# Pairing a minibinder with a strand edge of a FecR domain

An exposed strand edge poses two chemical problems at once. Its backbone needs hydrogen-bond partners in the proper register, and the side chains around it, some oily and some charged, need compatible neighbours. Here the edge belongs to a FecR domain-containing protein from Thalassobaculaceae, and its partner is a 69-residue minibinder. All structures and changes in binding are computed, not measured.

Target sequence: MRRIFSGFAVLLMLVTAASAQSSSSSIGTIKVATGDASIMRGAQVLAAAEGMDVERADTLVTGTGGSLGVTLKDGTLISLGPNSQFELSAFEFSPRNDAFSFFGKILEGTLIYQSGRIGKIAPEKTRIETPLSVIAVRGTRFAVRVPAGAGN

Starting binder: NSDDLKILIEIDSEKGTKEIILYYDKDGKAKITFLKNGKIKKVIEEKISYKEAIKKFQKAADKYLEEDN

The binder's first strand pairs with target residues T140 to R145, while its first helix lies against target L132 to R138. Positions up to 69 below belong to the binder, and higher ones to the target. Each candidate is made from the working design, the best so far, which is initially the starting binder.

## Y to L at position 50

Applied to the working design, Y to L at position 50 is predicted to be about neutral and is not kept. Leucine rests against target L132 as tyrosine does, suggesting that this helix position does not need an aromatic ring.

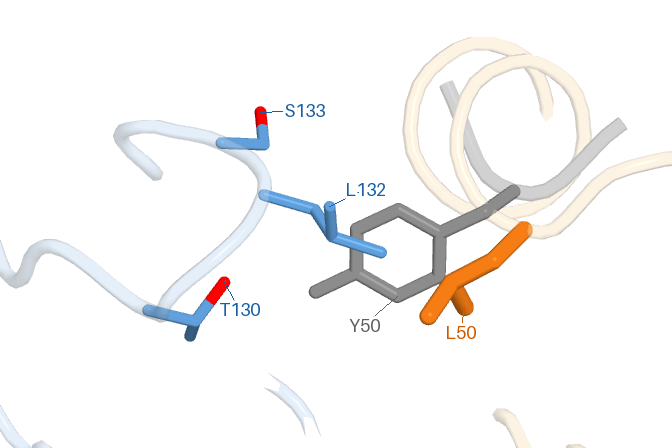
Y to L at position 50 beside target T130, L132 and S133, with the old side chain gray, the new one orange and target residues blue. These views use one predicted model apiece and draw its polar contacts as dashes; a bond that most other predictions lack is treated as absent in the text.

## I to D at position 9 and Y to A at position 50

Modelling places I to D at position 9 with Y to A at position 50 below the working design. The original residues pack against target F142 and L132 respectively, and the candidate has no reliable bound arrangement. A charge beside phenylalanine, a smaller helix side chain, or both could be responsible.

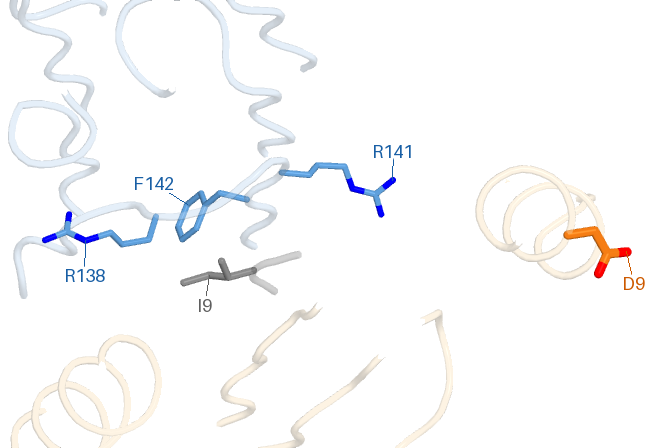
I to D at position 9, overlaid on the earlier pose near target R138, R141 and F142.

## Y to N at position 50

With Y to N at position 50, the binder is predicted to hold the target less tightly. Its placement becomes uncertain, but a small polar amide is plausibly a poor substitute for a ring against target L132.

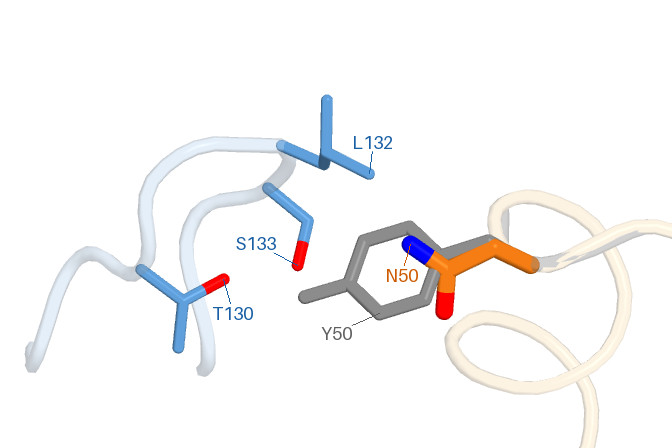
Y to N at position 50, overlaid on the earlier pose near target T130, L132 and S133.

## L to I at position 8

Versus the working design, L to I at position 8 is computed to give about as good a binder, so leucine stays. Both residues hydrogen-bond to target A143 through the backbone, which probably explains why the side-chain swap matters little.

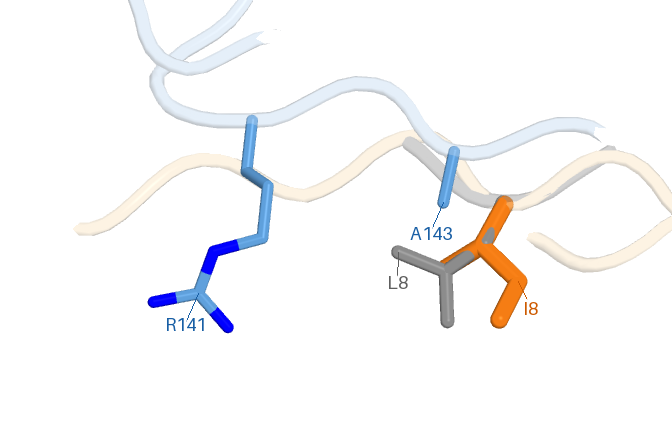
L to I at position 8 beside target R141 and A143.

## Y to R at position 50

Y to R at position 50 is expected to weaken the complex. No dependable pose emerges. As with asparagine, the likely difficulty is a polar group where tyrosine covers the hydrocarbon of target L132.

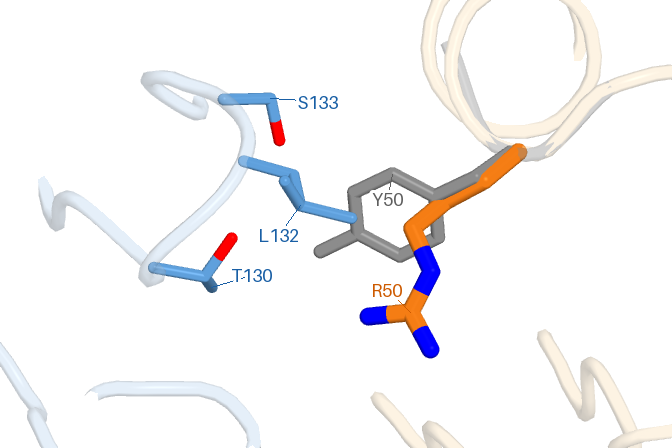
Y to R at position 50, overlaid on the earlier pose near target T130, L132 and S133.

## I to K at position 7

I to K at position 7 disfavors binding in the prediction. This strand isoleucine sits among target I135, F142 and V144. The lysine candidate cannot be placed with confidence, perhaps because burying a charge in that oily patch is costly.

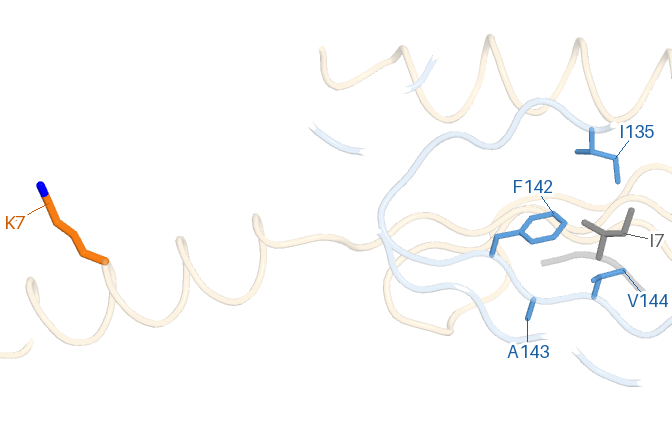
I to K at position 7, overlaid on the earlier pose near target I135, F142 and V144.

## K to W at position 6 and I to Y at position 11

Modelling ranks K to W at position 6 with I to Y at position 11 above the working design, and both mutations carry forward. Tryptophan keeps lysine's backbone bond to target R145 and adds packing against T110, A143, V144 and R145. Tyrosine meets target G139, as isoleucine does. The new contacts point toward W6, although this pairing cannot separate the two effects.

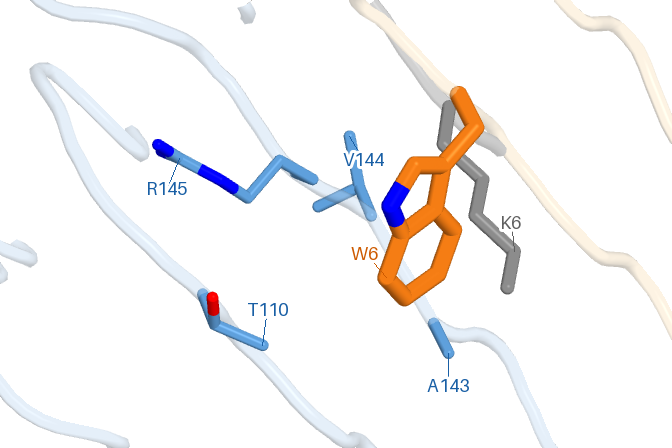
K to W at position 6 beside target T110, A143, V144 and R145.

## W to L at position 6

The candidate with W to L at position 6 is predicted to bind less tightly. Leucine retains the backbone bond and packing with target R145 but loses T110, A143 and V144. Other contacts shift too, including loss of the salt bridge from binder D62 to target R138. The broad indole ring appears to cover a surface that leucine cannot span.

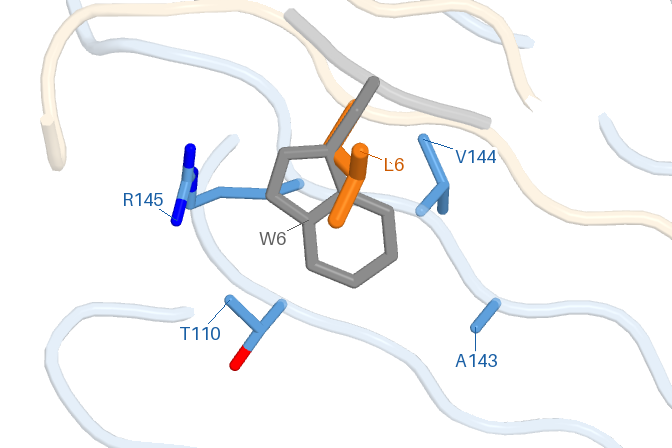
W to L at position 6 beside target T110, A143, V144 and R145.

## Y to P at position 50

Versus the working design, Y to P at position 50 gives the stronger predicted binder and is kept. Proline gives up a hydrogen bond to target T130 but still contacts L132, now joined by binder I54. Binder D3 gains a salt bridge to target R145, and E10 a hydrogen bond to T140. A compact nonpolar residue may let the helix settle more favorably.

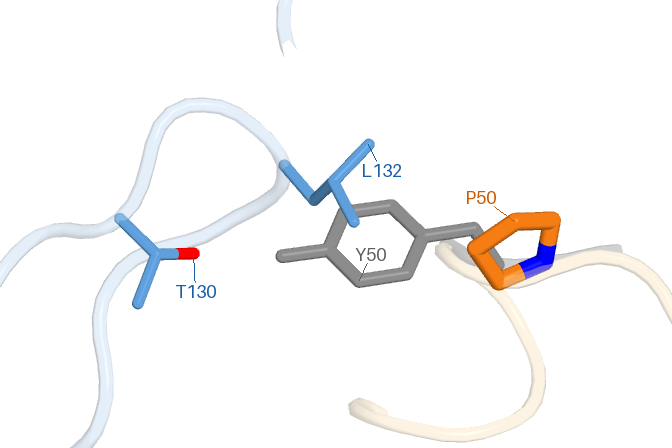
Y to P at position 50 beside target T130 and L132.

## S to Y at position 2 and I to W at position 7

S to Y at position 2 with I to W at position 7 is expected to weaken the complex greatly. In the working design, loop residue S2 has no steady partner and I7 lies against target I135 and F142. The candidate has no trustworthy pose. Tryptophan may overfill the patch, though a cost from Y2 cannot be excluded.

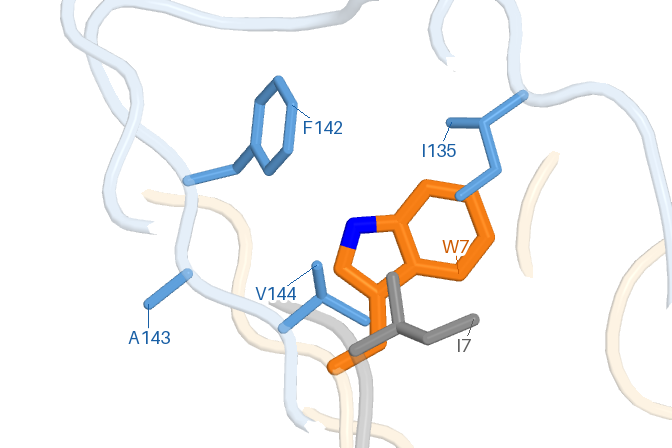
I to W at position 7 beside target I135, F142 and V144.

## Y to D at position 11

Applied to the working design, Y to D at position 11 favors predicted binding and carries forward. Tyrosine only grazes target R138 to T140, whereas aspartate fits against G139. Binder E10 gains a salt bridge with target R141, and K51 reaches L132. A short acidic side chain may suit this arginine-flanked loop, although D11 forms no salt bridge itself.

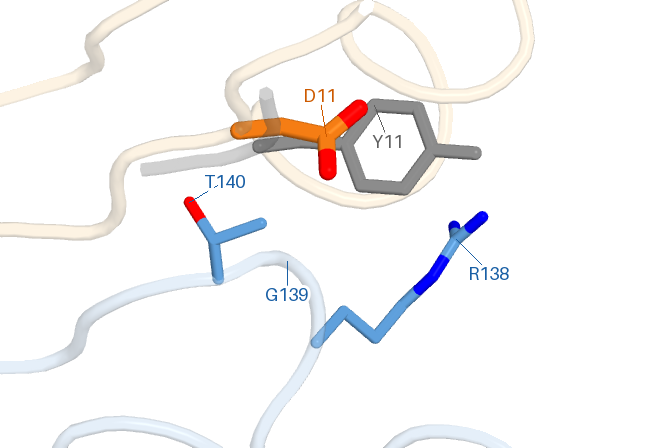
Y to D at position 11 beside target R138, G139 and T140.

## L to Q at position 5

Modelling puts L to Q at position 5 far below the working design. Leucine contacts target P147 at one end of the paired strand, and with glutamine the binding geometry is unresolved. That nonpolar contact may help hold the strand end down.

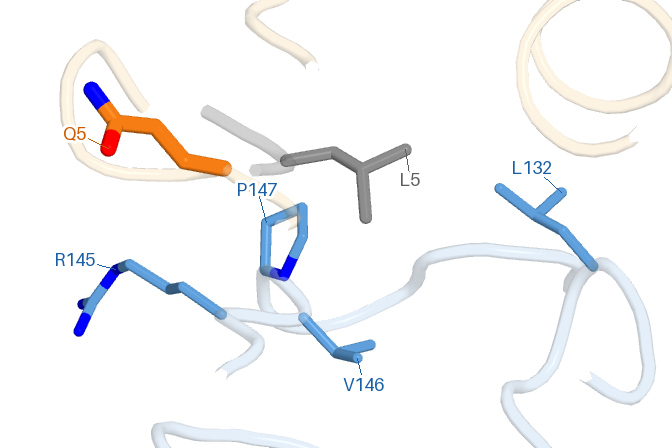
L to Q at position 5, overlaid on the earlier pose near target L132, V146 and P147.

## D to E at position 12

With D to E at position 12, the candidate is predicted to bind about as tightly, and aspartate stays. Glutamate loses packing against target T140 but preserves the backbone hydrogen bond, so that packing seems dispensable.

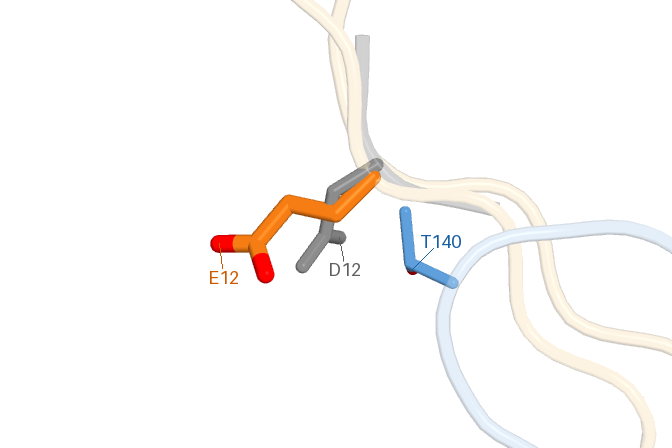
D to E at position 12 beside target T140.

## D to N at position 62 and E to Y at position 66

Versus the working design, D to N at position 62 with E to Y at position 66 gives a much weaker modelled binder. Both original helix residues form salt bridges with target R138. N62 makes no lasting contact, while Y66 lies against R138 and hydrogen-bonds to the backbone of R138 and G139. Those bonds apparently cannot replace the charge pairing, though each mutation's share is unknown.

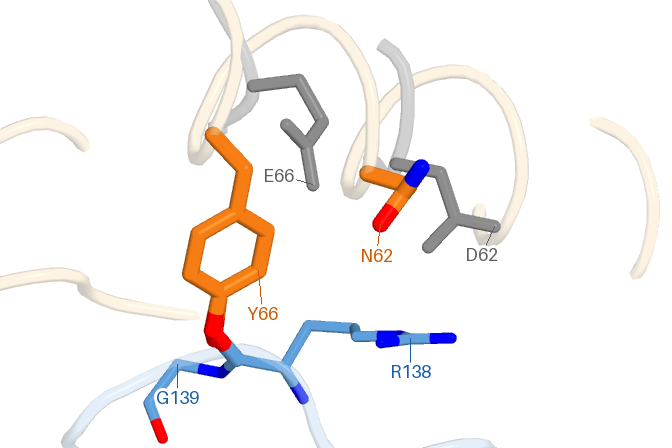
D to N at position 62 and E to Y at position 66 beside target R138 and G139.

## E to K at position 10 and Q to V at position 58

E to K at position 10 with Q to V at position 58 is expected to weaken the complex. Lysine preserves strand pairing but loses the packing and salt bridge with target R141. On the helix, valine trades a hydrogen bond to the target A136 backbone for contact with I135, which binder I7 loses. Charge repulsion is a plausible cause, but either mutation could contribute.

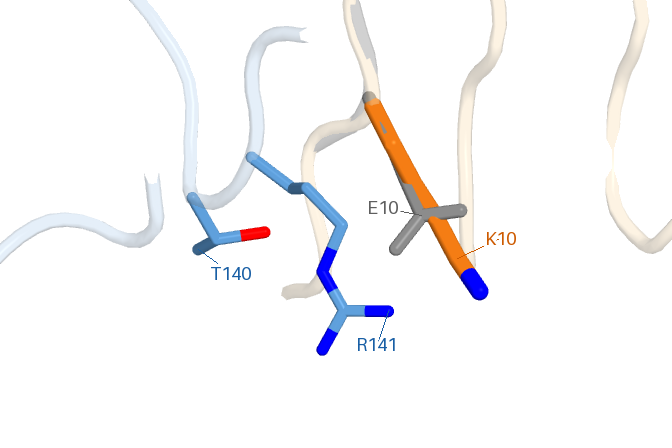
E to K at position 10 beside target T140 and R141.

## E to D at position 10

E to D at position 10 strongly disfavors predicted binding. Aspartate keeps the strand pairing and the salt bridge with target R141, yet loses packing on R141 and an additional hydrogen bond to T140. Binder I7 also leaves target I135. Glutamate's reach appears to matter even when charge is conserved.

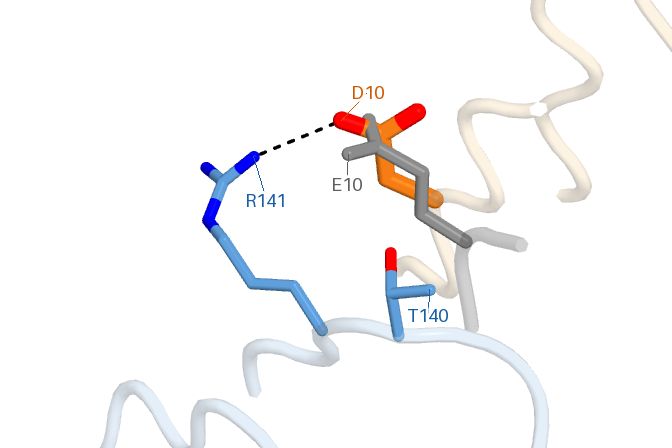
E to D at position 10 beside target T140 and R141.

## W to E at position 6 and K to I at position 51

Modelling places W to E at position 6 with K to I at position 51 far below the working design. Glutamate gains a salt bridge to target R145 but gives up T110, A143 and V144. On the helix, I51 only brushes target L132, where lysine packs. The result fits the earlier cost of removing tryptophan, although position 51 may add to it.

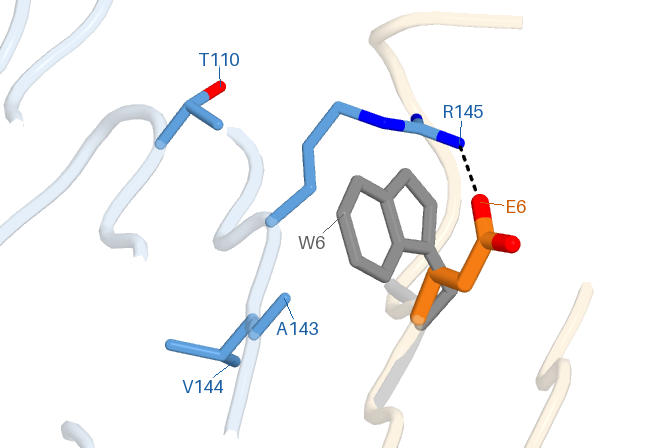
W to E at position 6 beside target T110, A143, V144 and R145.

## The resulting design

The best design of the series carries K to W at position 6, I to D at position 11 and Y to P at position 50. It is predicted to bind far better than the starting binder, with a confidently modelled interface.

Final sequence: NSDDLWILIEDDSEKGTKEIILYYDKDGKAKITFLKNGKIKKVIEEKISPKEAIKKFQKAADKYLEEDN

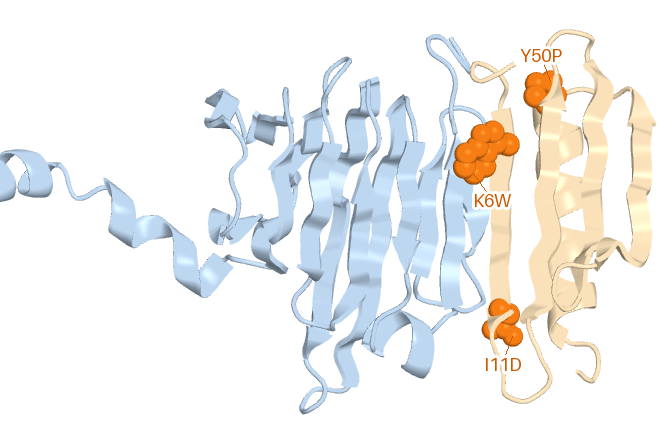
The final complex, with the target pale blue, the binder pale orange and side chains that differ from the start as orange spheres.

## What this target wants from a binder

The predictions favor a strand that pairs with the target backbone through positions 6, 8 and 10, supported by nonpolar contacts: L5 on target P147, I7 among I135, F142 and V144, I9 on F142, and a broad W6 across T110 and A143 to R145. On the helix, position 50 favors a nonpolar surface against target L132, with proline the best of those tried.

Near the target's R138 and R141, the predictions favor acids: a full-length glutamate at position 10 for R141, aspartate over tyrosine at position 11, and the D62 and E66 pair for R138. Positions 8 and 12 tolerate conservative swaps. The models argue against strongly polar or charged residues at positions 5, 7 and 50, shrinking W6 or E10, removing both acids from beside target R138 and, less certainly, adding bulk at position 7.